Side-chain choices for a nanobody against a Marinoscillum STAS/SEC14 protein

This site on the STAS/SEC14 domain-containing protein from Marinoscillum posed a mixed chemical problem. Hydrophobic side chains lay among charged residues and polar loops, so a binder had to cover nonpolar surface while satisfying the hydrogen-bonding groups beside it. Every structure, gain and loss described here was computed rather than measured.

Target sequence: MSSSITLKDTSGQTFFFCIPIYERGIIKCTWTGNLMEISPAKEAALSIVQQLKETGYTKVIDDNRLGSGPWPDFMDWLRTDWINALLKTNLKSYAHVVSPDTNAKQPAYEIFNQTIKNVDFVTFGSYDMALNWLEEN

Starting nanobody: QVQLVESGGGLVQPGGSLRLSCAASGSISSFDMVGWYRQAPGEQRESVASMFGDDETNYADSVKGRFTISRDNAKNTVALQMNSLKPEDTAVYYCHASTFLTEDSNDYWGQGTQVTVSS

The predicted pose of the binder on its target:
Amino acid sequence: MSSSITLKDTSGQTFFFCIPIYERGIIKCTWTGNLMEISPAKEAALSIVQQLKETGYTKVIDDNRLGSGPWPDFMDWLRTDWINALLKTNLKSYAHVVSPDTNAKQPAYEIFNQTIKNVDFVTFGSYDMALNWLEEN
Amino acid sequence: QVQLVESGGGLVQPGGSLRLSCAASGSISSFDMVGWYRQAPGEQRESVASMFGDDETNYADSVKGRFTISRDNAKNTVALQMNSLKPEDTAVYYCHASTFLTEDSNDYWGQGTQVTVSS
């Protein structure tokens, strides 16, 4: 059984938490906003890929309501390397709950409002709406 | 349902101090993270200070060494001690608490308290 992941930055501050929700078959991730350096952020994003591979789950809820930007080099990497890694999992539905920070929100719309190889990436302003969408898909 | 109520804001001269307090209607020991955010007119909300669990603190660079977050589980409060205040600290300050280590993701905000630093 896969367990929760908690990641800390180089200063010892918790910036990311990821847990499989067994009853729903969903990988739930939360970004605390305490970051950031790009290398720990990439490690966190890759841990989502690892959790998907270990559980075989098809659904992610990625809660960024506390996040901030801007992160241009990280966003470029997400669009390419990270998306490609996600497509090698059983992922079918990825719900991104957006940060109200404009610098974080705008790039998220480009990454998380598309369908690639039958994987749906959708953005939401509400955690509850994101969760409801995952339950229906 | 948890309610958060801030107090302690006001007008203070540069170099002065204020202590903000946030009272929670539910137990604060059940929250994974508590914190303080602020928003100045025309600006986006920004994190000022946060605490994960009982003792892991984080501060914005602009307030490090001047502000201290604390929590008192017995009194069910979160506090922000603000020293050496500057005009750029002028903002509405919001108390925040969240749970996210379980399946639920609950995010609670206070109504805010105004802090004004002006000669």
């Amino acid at each position: 059984m896969s367990s929760s992941i908690t990641l800390k930055d180089t200063s010892g501050q918790t910036f990311f938490f990821c847990i499989p929700i067994y009853e729903r078959g969903i990988i739930k991730c939360t970004w605390t906003g305490n970051l950031m350096e790009i290398s720990p952020a990439k490690e966190a994003a890759l841990s989502i890929v690892q959790q998907l591979k270990e559980t075989g789950y098809t659904k992610v809820i990625d809660d960024n309501r506390l996040g901030s930007g801007p992160w241009p080099d990280f966003m470029d990497w997400l669009r390419t390397d990270w998306i490609n890694a996600l497509l090698k999992t059983n992922l079918k539905s990825y719900a991104h709950v957006v940060s109200p920070d404009t610098n974080a929100k705008q790039p998220a719309y480009e990454i998380f409002n598309q369908t690639i190889k039958n994987v749906d990436f959708v953005t939401f302003g509400s955690y509850d709406m994101a969760l409801n969408w995952l339950e229906e898909n | 349902q948890v309610q958060l109520v801030e107090s302690g804001g006001g007008l203070v001269q540069p170099g002065g101090s204020l202590r903000l307090s946030c009272a929670a209607s539910g137990s604060i020991s059940s929250f994974d993270m508590v914190g303080w955010y602020r928003q100045a007119p025309g600006e986006q909300r920004e994190s000022v200070a946060s605490m994960f669990g009982d003792d892991e603190t984080n501060y914005a660079d602009s307030v490090k060494g001047r502000f201290t977050i604390s929590r008192d589980n017995a009194k069910n409060t979160v506090a922000l001690q603000m020293n050496s205040l500057k005009p750029e600290d002028t903002a509405v300050y919001y108390c925040h608490a969240s749970t996210f280590l379980t399946e639920d993701s609950n995010d609670y905000w206070g109504q805010g308290t105004q802090v004004t630093v002006s000669s």

Numbering is sequential along each chain, not by an antibody scheme. Residues belong to the nanobody unless marked as the target's.

The first variant combined S50Y and N58I in CDR2 with T102L and D104L in CDR3. S50 and N58 had hydrogen-bonded to target N34, and the T102 and D104 backbones to target K28. Predicted binding weakened sharply, and no reliable pose emerged to show why.

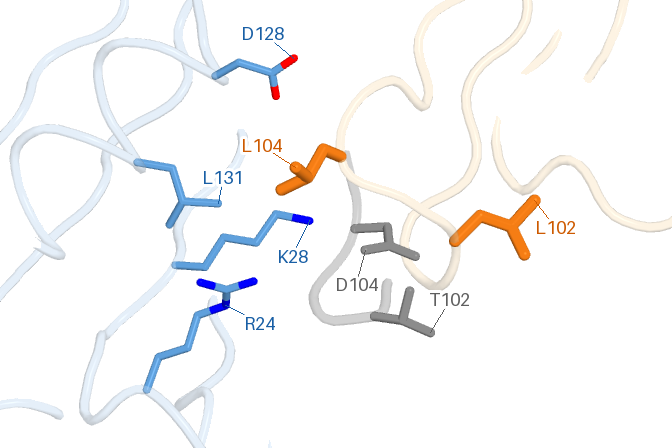
D104L and T102L on the earlier pose near target R24, K28 and L131, with old side chains gray, new ones orange and target residues blue. In every panel, a dashed line is a polar contact in that particular model; the text follows the consensus of the predictions, so the two can differ.

M33L replaced a CDR1 methionine resting against target T32, and S98A a CDR3 serine with no steady contact. The pair was predicted to diminish binding, and its placement was too uncertain to interpret.

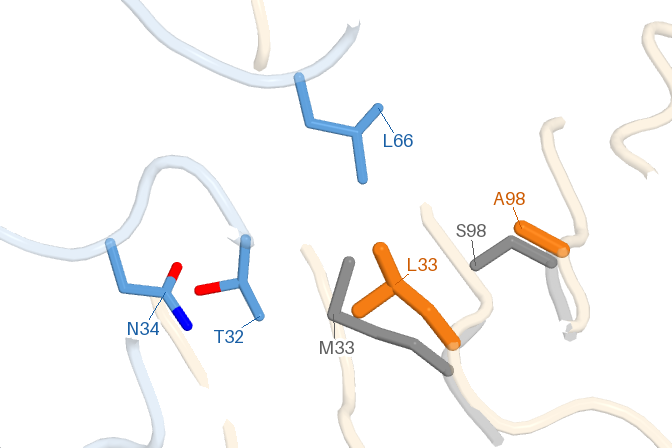
M33L and S98A beside target T32, N34 and L66.

S50K, F52I, E56R and T57W rebuilt CDR2, where the old residues touched target Q13, T14 and N34, and E56 formed a salt bridge with target K8. This was a far poorer predicted binder, without a dependable pose. Positive charge near that lysine may have contributed.

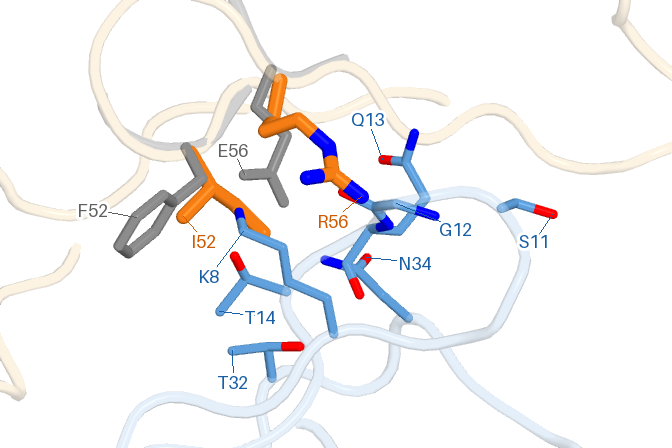
E56R and F52I on the earlier pose near target K8, Q13 and T14.

D104L and D107Y, also made on the starting design, removed two CDR3 acids. D104 had bonded to target K28 through its backbone, while D107 only grazed target R65 and L66. The replacements were predicted to boost binding greatly, and the variant became the current lead. L104 kept the backbone bond, and Y107 lay against the target's R65 and L66 loop while hydrogen-bonding to target D63. A ring tipped with a hydroxyl plausibly suited this mixed patch, though neither replacement was tested alone.

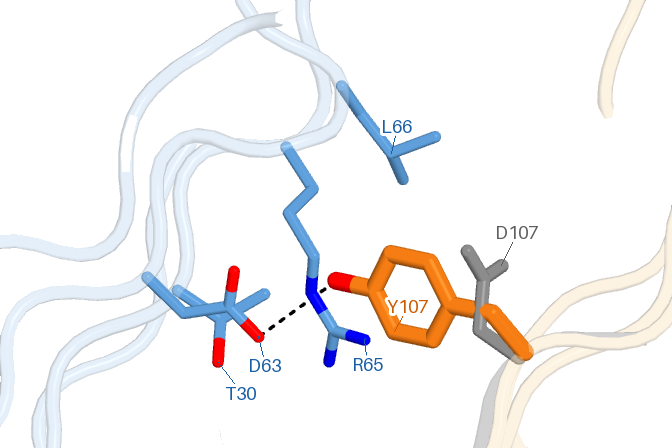
D107Y beside target D63, R65 and L66.

S50N, E56N, L104Q and Y107D altered a serine near target N34, the acid paired with target K8, and both newly installed residues. Predicted binding diminished steeply. No trustworthy pose resulted, but losing the salt bridge and the tyrosine contacts was a plausible cost.

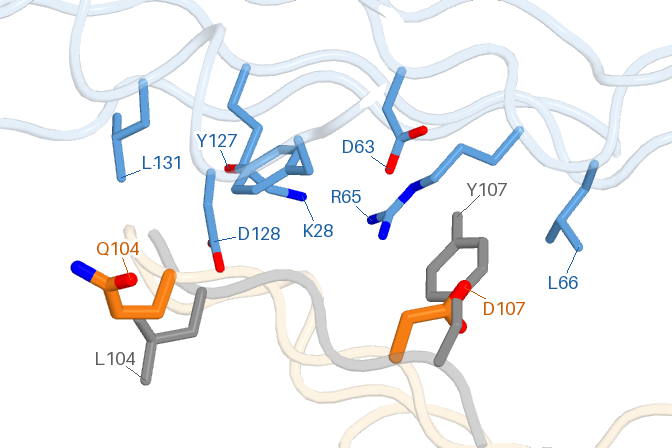
Y107D and L104Q near target K28, D63, R65 and L66.

F52Q and E56Y replaced a ring touching target F17 and the glutamate bonded to target K8 and T14. The result was a poorer predicted binder. Q52 bonded to the target T14 backbone and Y56 lay along target S11 to Q13, apparently without making up for the lost charge pair and nonpolar contact.

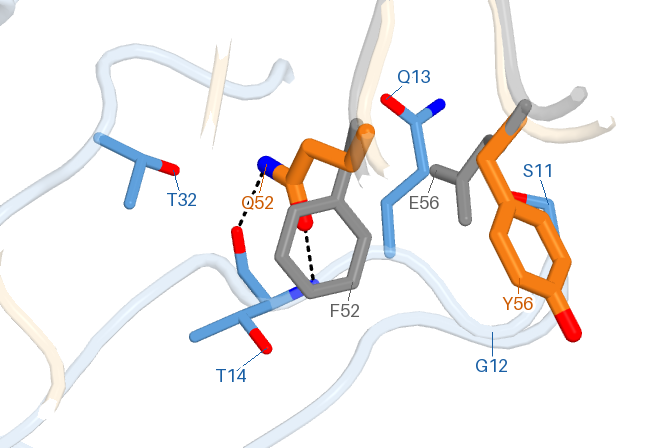
E56Y and F52Q near target S11 to T14, with the old binder laid onto the new pose.

T57A changed a CDR2 residue with no steady contact, and F100Y a CDR3 ring seated on the target's strand residues F17 and T30. Together they were predicted to weaken binding greatly. Y100 still touched target F17 but not target T30, and neighboring L101 lost its contact with target F17. The added hydroxyl may have unsettled the loop's fit.

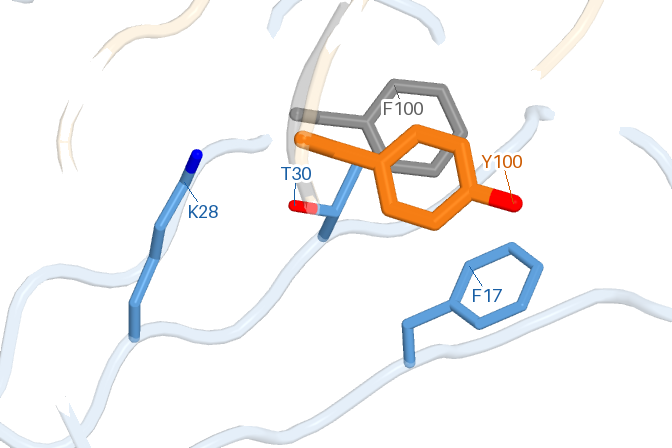
F100Y beside target F17, K28 and T30.

E103L and Y107V replaced, in CDR3, an acid that touched target I21 and paired with target R24, and the tyrosine bonded to target D63. Predicted binding weakened. L103 reached target I26 and L131, but V107 touched only target R65, and the T102 and L104 backbones let go of target K28. Extra nonpolar contact seemingly did not repay the lost polar bonds.

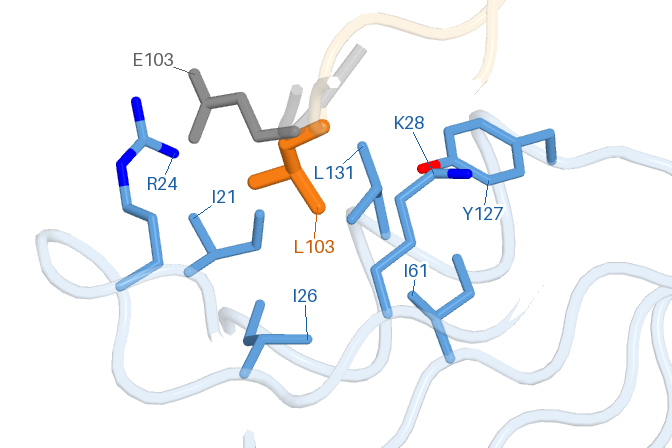
E103L among target I21, R24, I26 and L131.

L101I, E103S, L104I and S105P changed CDR3 residues whose partners included target F17, R24, K28 and D63, respectively. This variant was a much poorer predicted binder and could not be placed reliably. Proline lacks a backbone NH and may have distorted the loop, while serine could not supply the salt bridge.

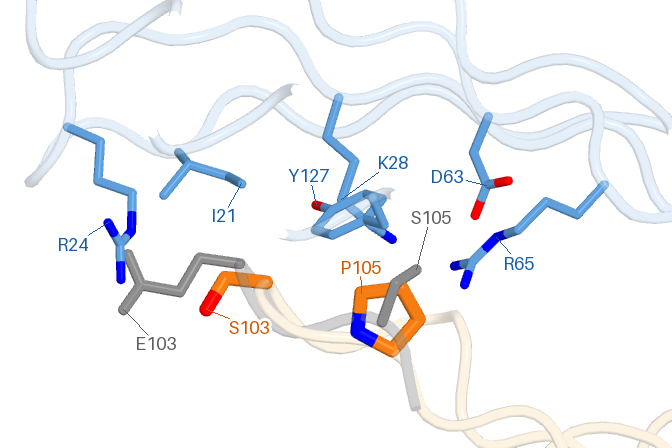
E103S and S105P near target R24, D63, R65 and Y127.

S50R and L104F enlarged a serine that scarcely reached target N34 and a leucine whose backbone bonded to target K28. The pair was predicted to strengthen binding and was carried into the current lead. R50 hydrogen-bonded to the target's T14 backbone and to both backbone and side chain of target T32, while F104 retained the backbone bond. Arginine's reach probably helped, although phenylalanine's share was unresolved.

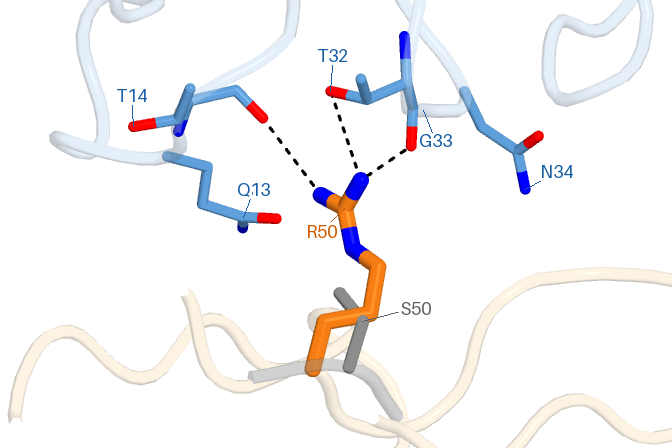
S50R beside target T14, T32 and N34.

E103D shortened the acid paired with target R24, and Y107E replaced the ring on target R65 and L66. These were predicted to diminish binding sharply. D103 lost the salt bridge and E107 hardly touched the target, suggesting that negative charge could not substitute for reach and shape.

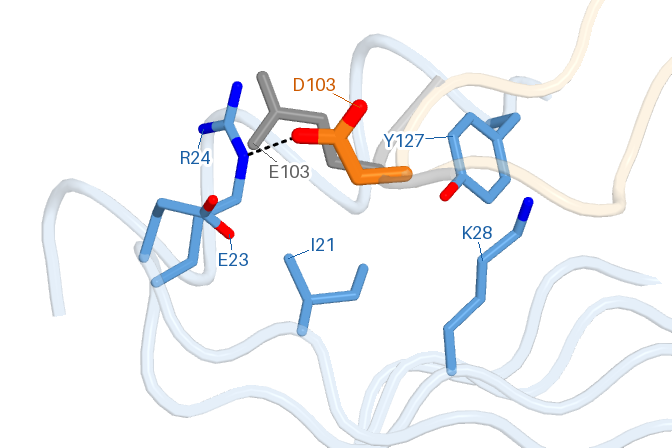
E103D near target I21, E23, R24 and Y127.

N58L and L101M replaced an amide bonded to the target T14 backbone and a leucine against target F17. A far poorer predicted binder resulted. L58 still touched target Q13 but lacked the hydrogen bond, and M101 stayed on target F17. The missing bond may have mattered, but the modest contact changes did not fully explain so large a loss.

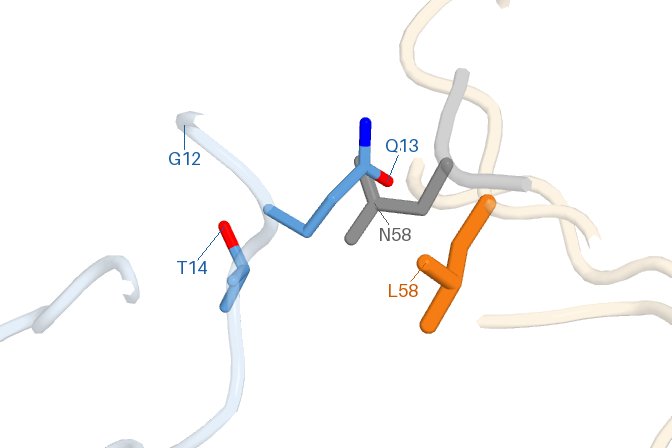
N58L beside target G12, Q13 and T14.

M33L, F52I, H96M and S98A came together. F52 had covered target T14, F17 and T32, while H96 in CDR3 rested on target L66, which M33 and S98 only brushed. The combination was a better predicted binder and became the current lead. I52 kept contact with target T14 and T32, M96 stayed on target L66, and E56 gained a bond to the target T14 backbone. Methionine may have suited the leucine better than polar histidine did. Because M33L with S98A had weakened predicted binding earlier, the gain probably came from the other replacements or depended on the changed background.

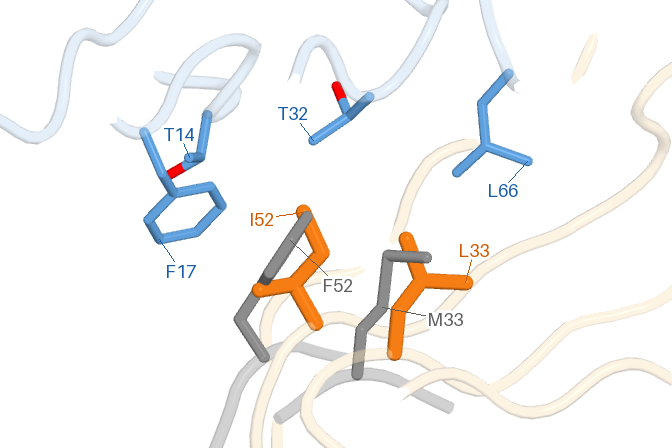
F52I and M33L near target T14, F17, T32 and L66.

R50S, M96H, F104D and Y107D restored starting residues at positions whose partners included target T32, L66, L131 and D63, respectively. The reversal was predicted to weaken binding greatly. D107 formed a salt bridge with target R65, apparently too little to offset the lost aromatic contacts and arginine bond.

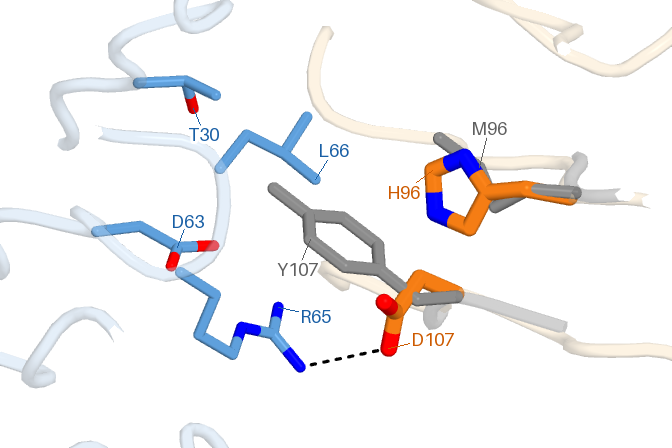
Y107D and M96H beside target D63, R65 and L66.

E56Y and T102W replaced the acid bonded to target K8 and T14 and a threonine whose backbone held target K28. Predicted binding diminished greatly. W102 kept the backbone bond, while Y56 met target G12 and Q13 without a salt bridge. This again suggested a need for the acid, though tryptophan's bulk could also have hurt.

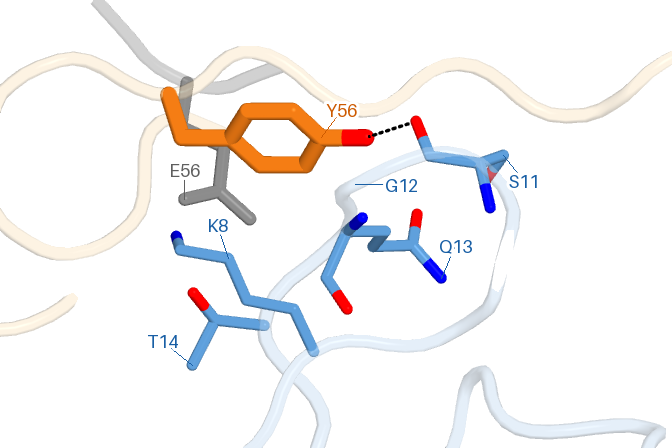
E56Y near target K8, G12, Q13 and T14.

The best design overall carried M33L, S50R, F52I, H96M, S98A, D104F and D107Y. It was a far better predicted binder than the start, with a confidently modelled interface.

Final nanobody: QVQLVESGGGLVQPGGSLRLSCAASGSISSFDLVGWYRQAPGEQRESVARMIGDDETNYADSVKGRFTISRDNAKNTVALQMNSLKPEDTAVYYCMAATFLTEFSNYYWGQGTQVTVSS

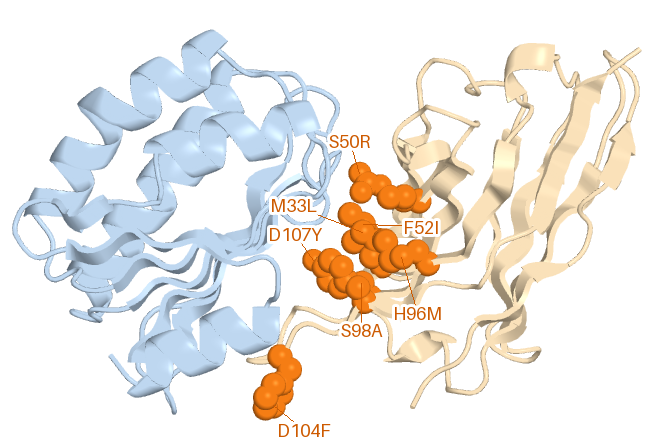
The final complex, with the target pale blue, the binder pale orange and side chains that differ from the start as orange spheres.

The predictions favored a CDR3 whose backbone bonded to target K28, with nonpolar side chains around it: F100 and L101 on target F17, F104 on target L131, and M96 on target L66. They also favored a tyrosine at 107, spanning target D63, R65 and L66, and an acid at 103 long enough to reach target R24. In CDR2 the preferred set was a long hydrogen-bond donor at 50, a compact hydrophobe at 52, glutamate at 56 facing target K8, and an amide at 58. Framework Q44 bonded to target T102 but was never varied.

Every variant that replaced E56, N58, F100, L101, T102 or E103, or gave up Y107, was a poorer predicted binder. Since replacements always came in groups, these were warnings about combinations, but the predictions consistently disfavored surrendering either salt bridge, to target K8 or R24, or returning an acid to position 107.